# Tuning a minibinder against a sigma factor-like helix-turn-helix protein

The starting design is a 67-residue helical minibinder, and its target is a sigma factor-like helix-turn-helix DNA-binding protein from Bacillaceae. All structures and binding effects here are computed predictions, not experimental measurements.

Target sequence: MGAVSIDIAANGRRLESAFPLHTVEGVESFLEKLVSLEELKYTAGDYDVTIWLVDFYEALYEAKLSQAEKKIVYFLYFEGYRQKDLTEMFGYHKNTVNTLKKRAILKLAKYYDEIRQLEVNF

Starting design: NEEEEGEEVTPEGYAAFDRASDVFMEQNLALLFEPDPEERRRKRAESLQALMAAAAPPFRRLLRPLQ

Co-folded model of the target and the binder:
């Protein structure tokens, strides 16, 4: 058998079965598990998890997050800061941090829902 | 304001940190796609050093876990 063919759409459907990323809950669950998924990538050599992570990283650039929204997600979920830490770092009120987080999660869910709709209509 | 180090941050200090953290975040998100682990570690270290250099003292306390 020759080189493995990476089918992004097929891998996207497998990712959606494990994490329904077209929903707010699915995106939030995936974000909360990012560190565990990164660890699994290195320890288990799981090729599917690596593709899921790459796909999600690209979604971060494609979901039209504002710079503030992207920054909140980055520090909360990639660097592991608490929301209160971010209020100190950026001078935001706690409600502002939570609002930016929720907006970012919603935009990511809409991105994946849009992709899902395109696949259903074909 | 130069005499009030430690816990007090000026508006200019917040703005400088905000800009530096934008740069830090963008650099480290781009590194998720860097396939060479040695280059990834080197570039992360440079990125973090730049952020630390731009950070007023109260921010350095918050950044310590990244080191």
């Amino acid at each position: 058998m020759g080189a493995v063919s990476i089918d992004i759409a097929a891998n996207g459907r497998r990712l959606e079965s494990a994490f329904p990323l077209h929903t707010v809950e699915g995106v939030e669950s995936f974000l909360e598990k990012l560190v565990s998924l990164e660890e699994l990538k290195y320890t288990a050599g799981d090729y599917d998890v690596t593709i899921w992570l790459v796909d999600f990283y690209e979604a971060l650039y494609e979901a039209k997050l504002s710079q503030a929204e992207k920054k909140i997600v980055y520090f909360l979920y990639f660097e592991g800061y608490r929301q209160k830490d971010l209020t100190e770092m950026f001078g935001y009120h706690k409600n502002t941090v939570n609002t930016l987080k929720k907006r970012a999660i919603l935009k990511l869910a809409k991105y994946y829902d849009e992709i899902r709709q395109l696949e259903v209509n074909f | 304001n130069e005499e009030e180090e430690g816990e007090e941050v000026t508006p200019e200090g917040y703005a400088a940190f905000d800009r530096a953290s934008d740069v830090f975040m963008e650099q480290n998100l781009a590194l998720l796609f860097e396939p060479d682990p040695e280059e990834r570690r080197r570039k992360r270290a440079e990125s973090l050093q730049a952020l630390m250099a731009a950070a007023a003292p109260p921010f350095r306390r918050l950044l310590r876990p990244l080191q």

The binder lays its first helix across a largely helical surface, running from the target's M89 and F90, past F75 and Y74, to Y57 and V54. Along the way, acidic binder side chains pair with the target's K70 and K71. The second helix reaches target E79, and the third sits by target Y81, E88 and M89. Each variant is built on the current lead, initially this design, and compared with it.

## 1. M25T+L63Q

Binder M25 rests against the target's K70, K71 and Y74, while L63 only grazes target Y81 and M89. With both replaced, the model finds binding far less likely and offers no reliable pose. A short, branched threonine may not cover the surface that methionine does, though L63Q could contribute too.

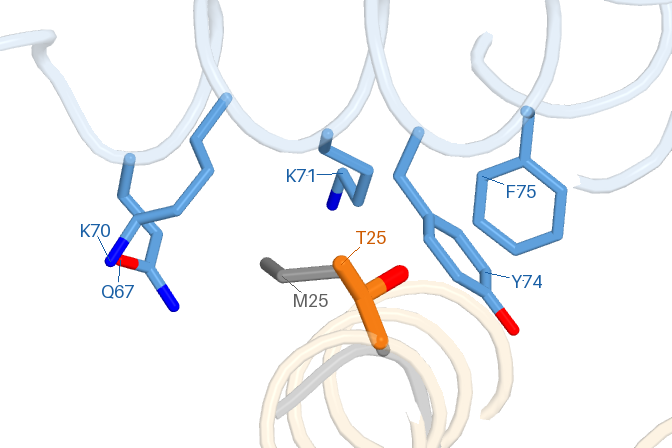
M25T, overlaid on the earlier pose near target K70, K71 and Y74, with the old side chain gray, the new one orange and target residues blue. Dashes in these pictures mark polar contacts in a single prediction; the text goes by what most predictions agree on, which may be fewer bonds.

## 2. D22I+R44W

Both original residues form salt bridges, D22 with target K71 and R44 with target E79, and D22 also lies against target Q67. This variant is far less likely to bind, by the model, which cannot place it with confidence. Neither new side chain is charged, so lost charge pairing is a plausible cause.

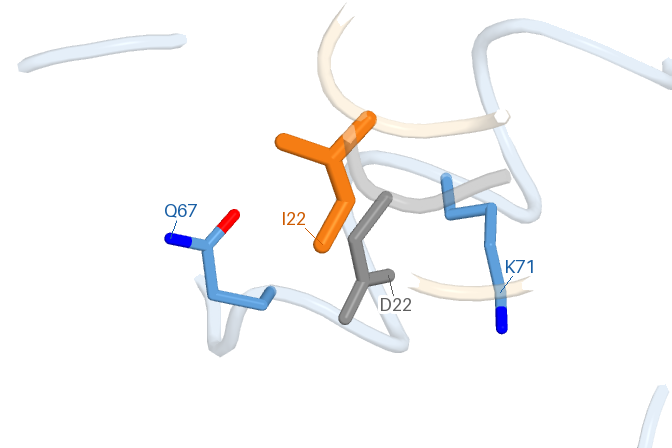
D22I beside target Q67 and K71.

## 3. M25E+R44Y

These replacements take away M25's packing on target K70, K71 and Y74 and R44's partnership with target E79. The predicted chance of binding falls steeply, and no dependable pose emerges. Glutamate might seem suited to the nearby lysines, but their stems and the tyrosine ring offer a greasy surface. The missing arginine could matter just as much.

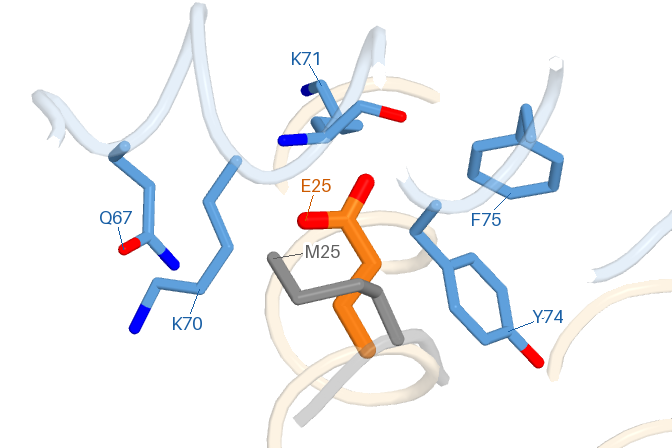
M25E, overlaid on the earlier pose near target K70, K71 and Y74.

## 4. F24Y+L29Q

F24 contacts the target's Y74 and F75, and L29 its Y74 and F78. The model rates the variant less likely to bind and leaves its position uncertain. Both replacements bring polar groups to an aromatic patch, where they may shed water without finding hydrogen-bond partners.

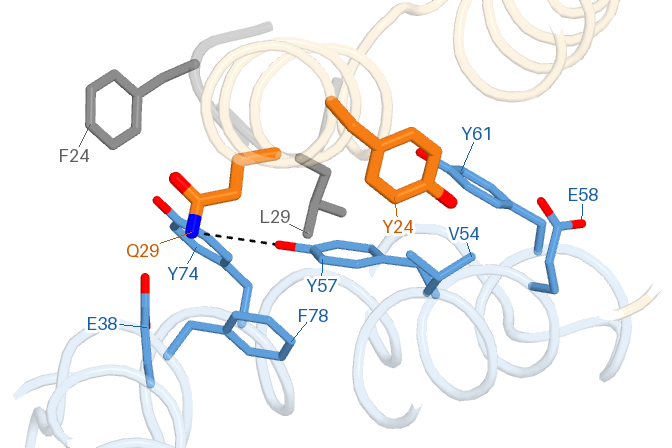
L29Q and F24Y with target Y57, Y61, Y74 and F78.

## 5. F17R+M25L

F17 sits on target M89 and F90, and M25 on target K70, K71 and Y74. Binding becomes far less likely in the model, with no trustworthy pose. Arginine puts a charge on a hydrophobic patch, and leucine, though nonpolar, lacks methionine's reach and flexibility. Either could be responsible.

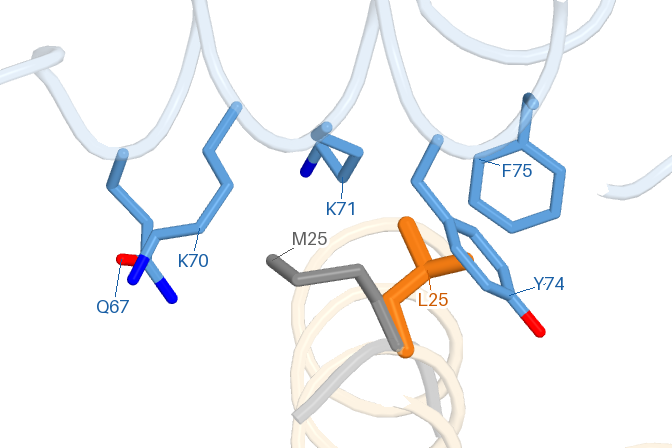
M25L, overlaid on the earlier pose near target K70, K71 and Y74.

## 6. Y14G+L32I

Y14 lies against the target's F90 and G91, and L32 against its Y57. By the model, this variant is far more likely to bind, and it becomes the current lead. G14 makes no lasting contact, while I32 stays on Y57. Isoleucine may fit that ring better, but the contacts do not explain so large a gain or show which replacement supplies it.

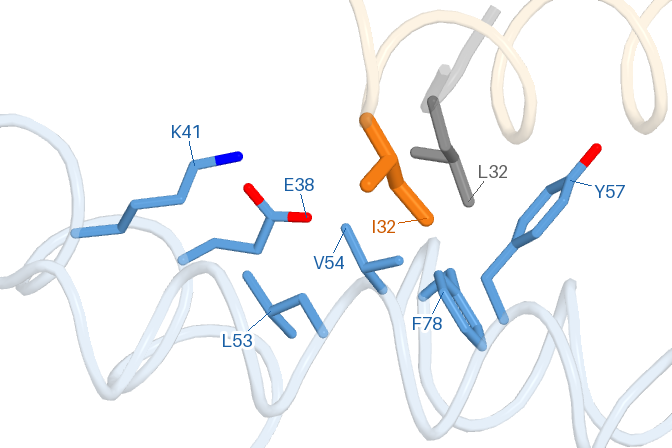
L32I near target V54, Y57 and F78.

## 7. F33L+R40S

In the current lead, F33 covers target V54 and Y57, and R40 both leans on and hydrogen-bonds to target Y42. The model judges the pair far less likely to bind.

The pose shifts. L33 loses steady contact, and S40 keeps only the hydrogen bond. Binder E34 and P37 now meet Y42, but binder F17, E26 and L62 lose links to target F90, Y61 and Y81, respectively. The smaller side chains may no longer hold the binder in register.

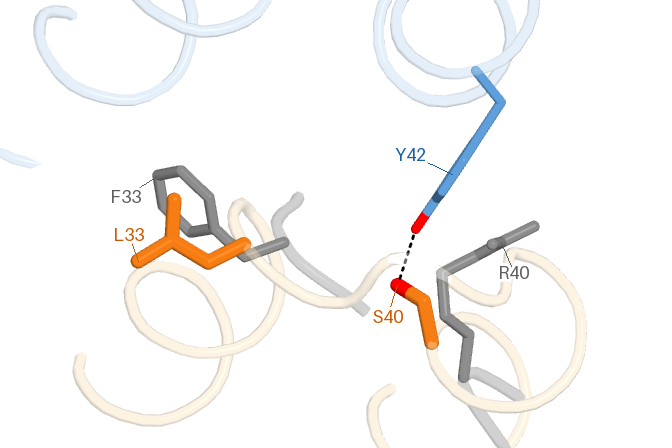
F33L and R40S with target Y42, the old binder overlaid on the new pose.

## 8. D18E+L29V

D18 forms a salt bridge and a backbone hydrogen bond with target K71, and L29 now nestles among target Y57, L60, Y61, Y74 and F78. The variant comes out less likely to bind in the prediction.

E18 preserves both interactions, but V29 no longer reaches L60 or F78. The binder also loses E26's salt bridge to target K70 and F33's contact with Y57. An underfilled hydrophobic patch seems the likelier explanation.

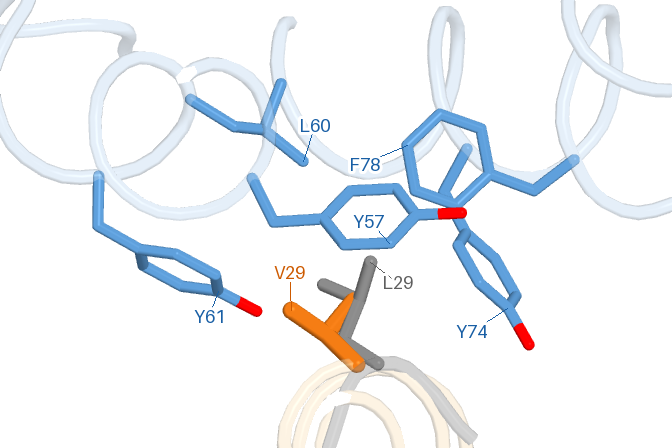
L29V among target Y57, L60, Y61, Y74 and F78.

## 9. F17L+E26A

F17 meets target M89 and F90, while E26 pairs with target K70 and lies against Y61, hydrogen-bonding to it. Replacing them makes predicted binding far less likely, and the model settles on no clear pose. Leucine offers less surface than phenylalanine and alanine cannot make glutamate's polar contacts, so both regions may suffer.

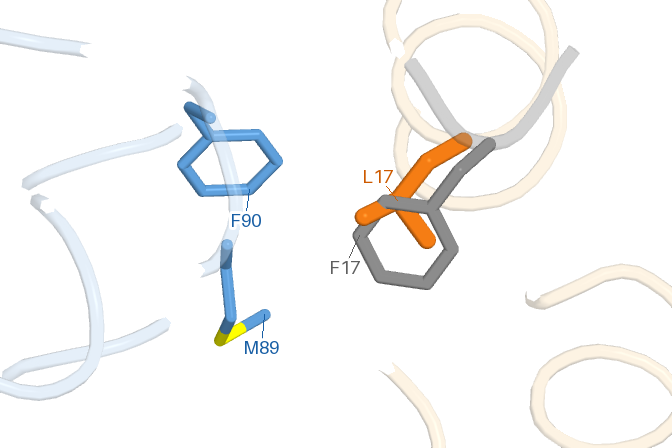
F17L beside target M89 and F90.

## 10. R40Y+L63V

R40 packs and hydrogen-bonds with target Y42, and L63 brushes target Y81 and M89. The model considers this variant less likely to bind. It adopts a different pose, with Y40 on target Y61 and V63 just reaching target I51. These new contacts probably reflect a displaced binder more than a better local fit.

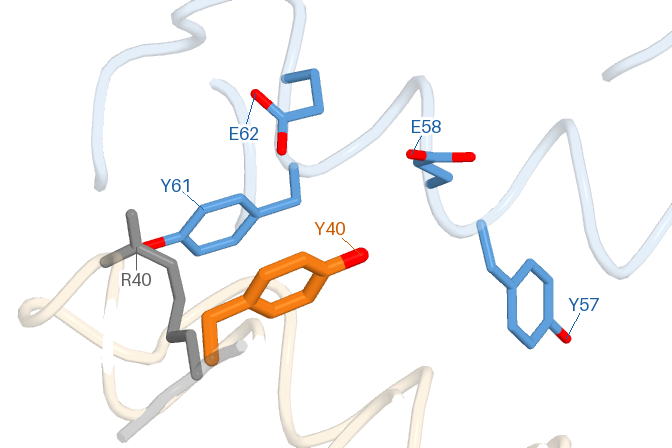
R40Y near target Y57 and Y61, the old binder overlaid on the new pose.

## 11. G14Y+P65R

G14 has no steady partner, and P65 makes only glancing contact with target Y81. The result is more likely to bind, by the model, and takes over as the current lead, with I32 retained.

The restored Y14 returns to target F90 and G91. R65 lies on Y81, hydrogen-bonds to the backbone of target G80 and forms a salt bridge with target D85. Arginine appears well suited to a loop with a free carbonyl and an acid nearby, though the tyrosine may share the credit.

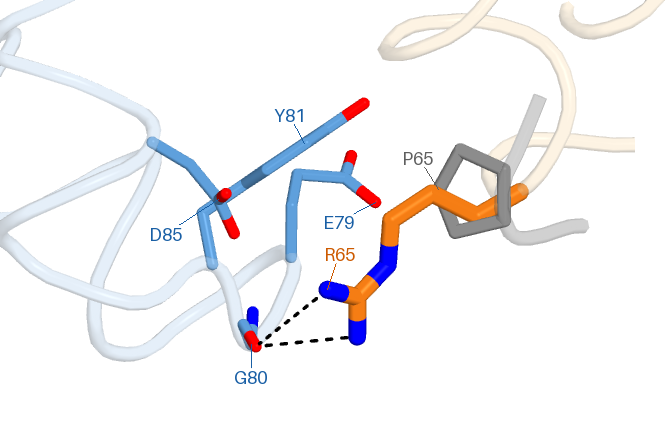
P65R with target E79, G80, Y81 and D85.

## 12. L29M+R44Y

Here L29 contacts target Y57, L60, Y74 and F78, and R44 pairs with target E79. Modelled binding is far less likely, and the pose is unresolved. Methionine may fit the aromatic cluster less snugly than leucine. Every variant lacking R44 has also fared badly, which suggests the salt bridge matters, although each carries another replacement.

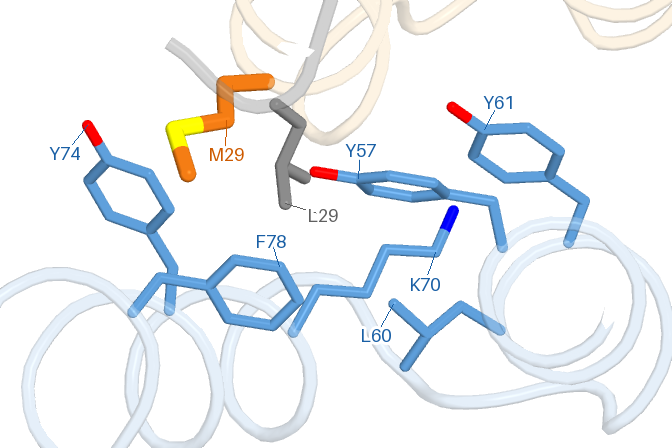
L29M among target Y57, L60, Y74 and F78.

## 13. F17D+D18S

These neighbors do different jobs, F17 covering target M89 and F90 and D18 holding target K71. The model makes the variant far less likely to bind. The binder docks differently, with D17 packing and hydrogen-bonding to target Y47 and S18 against target Y42. Losing a hydrophobic contact and a charge pair together probably undermines the original arrangement.

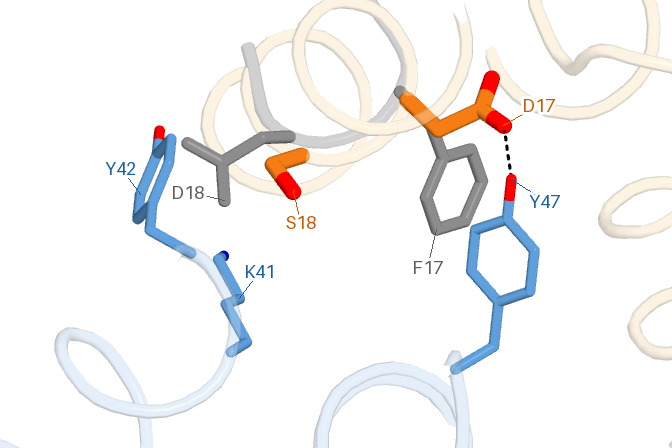
D18S and F17D near target Y42 and Y47, the old binder overlaid on the new pose.

## 14. S21D+L62Y

S21 tucks against target F75 and F90 and hydrogen-bonds to K71. L62 lies along target D85, E88 and M89 and makes a backbone hydrogen bond with Y81. The predicted likelihood of binding drops sharply, leaving no credible pose. Aspartate may bury a charge against the phenylalanines, and tyrosine may be too bulky for leucine's place.

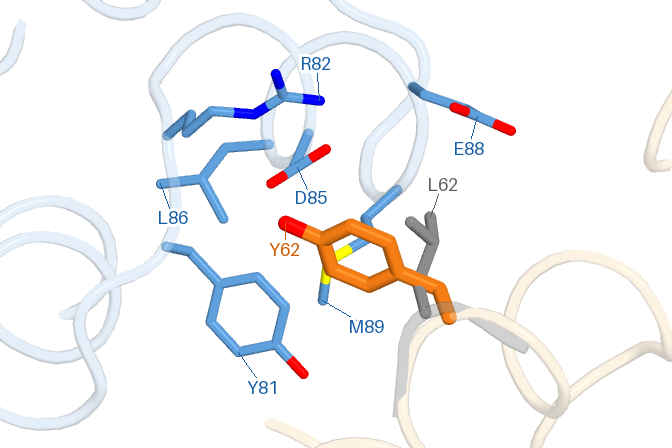
L62Y, overlaid on the earlier pose near target Y81, D85, E88 and M89.

## 15. A56E+F59Q

A56, in a binder loop, has no steady target contact, and F59 rests on target M89. The model finds this variant more likely to bind, so both replacements join the current lead.

E56 also stays clear of the target. Q59 keeps the packing on M89 and adds a hydrogen bond to its backbone, which a phenylalanine side chain cannot do. That may explain the gain, though it is not tested alone. Meanwhile, binder R65 bonds to the backbone of target E79, and binder L66 leaves that residue.

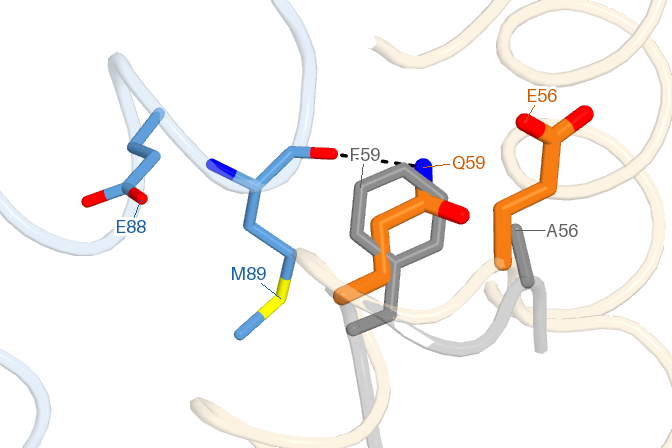
F59Q and A56E with target E88 and M89.

## 16. S21Y+F24M

S21 sits among target K71, F75 and F90, and F24 lies on target Y74 and F75. With these replacements the design is far less likely to bind, according to the model, and has no well-defined pose. Tyrosine probably crowds the space that serine occupies, while methionine gives up ring-to-ring packing.

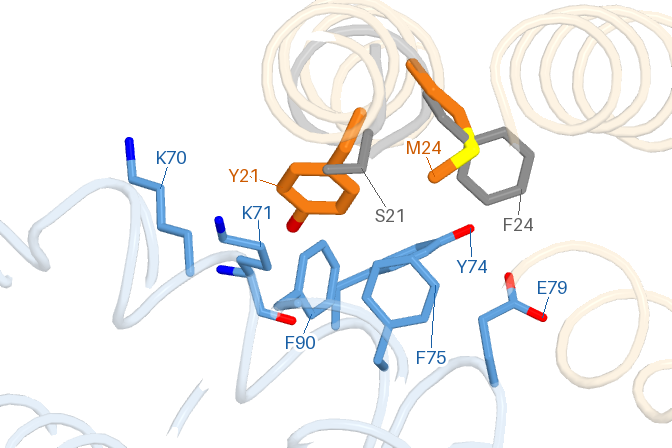
S21Y and F24M near target K71, Y74, F75 and F90.

## 17. S21V+E56A

S21 hydrogen-bonds to target K71 beside F75 and F90, whereas E56 has no regular partner. The modelled chance of binding is about the same, and the current lead stays.

V21 packs on K71, F75 and F90, and A56 remains out of contact. Binder D18 loses its backbone hydrogen bond with K71, and D22 lets go of that lysine, while R65 gains a bond to the target's G80 backbone and L66 regains target E79. Gains and losses may cancel, and position 21 seems to tolerate a small nonpolar residue.

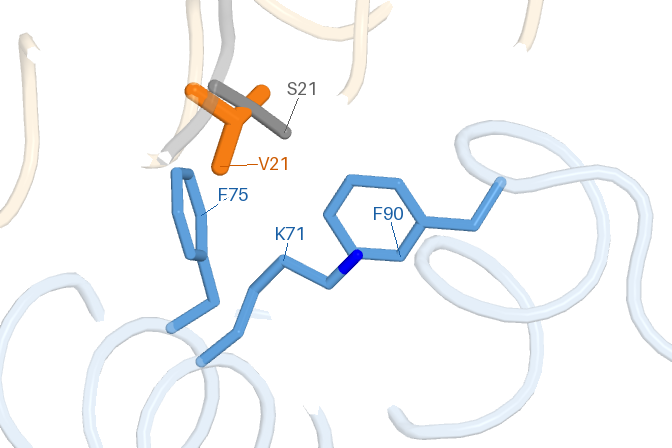
S21V with target K71, F75 and F90.

## 18. E26V+N28Y

E26 engages target Y61 and K70, and N28 touches target Y74. By the model, the variant is less likely to bind.

V26 merely skims target Q67, while Y28 stays on Y74. Binder S21 and F24 come away from target F75, and D22 loses its packing on K71. New contacts from binder L63, R65 and L66, to target F75, G80 and E79 respectively, apparently do not make up for loosening the first helix.

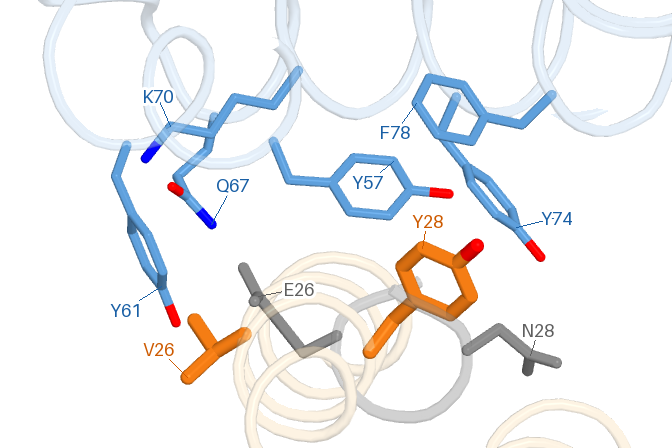
E26V and N28Y near target Y61, Q67, K70 and Y74.

## What this target wants from a binder

The best design is variant 15, carrying L32I+A56E+F59Q+P65R, with Y14 restored. The model places it confidently and finds it far more likely to bind than the starting design.

Final design: NEEEEGEEVTPEGYAAFDRASDVFMEQNLALIFEPDPEERRRKRAESLQALMAAAEPPQRRLLRRLQ

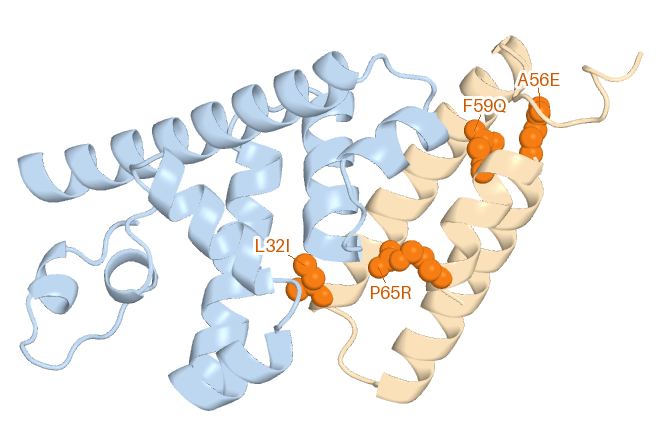
The final complex, with the target pale blue, the binder pale orange and side chains that differ from the start as orange spheres.

Replacements always came in pairs, so preferences at single positions are inferences. The predictions favor a hydrophobic stripe along the binder's first helix: F17 on target M89 and F90, F24 and M25 around Y74, L29 in the aromatic cluster, and I32 and F33 on V54 and Y57. Position 21 appears to need something small and uncharged, such as serine or valine.

Beside that stripe, they favor acids at binder positions 18, 22 and 26, facing target K71 and K70, and arginine at 44, facing E79. On the third helix, they favor keeping L62, with glutamine at 59 and arginine at 65 to combine packing with hydrogen bonds to the target's backbone.

The predictions argue against shrinking the stripe's residues or making them polar, crowding position 21, and trading salt bridges for nonpolar or aromatic side chains. Even conservative hydrophobic replacements often appear in variants less likely to bind in the model, so shape seems to matter here as much as hydrophobicity.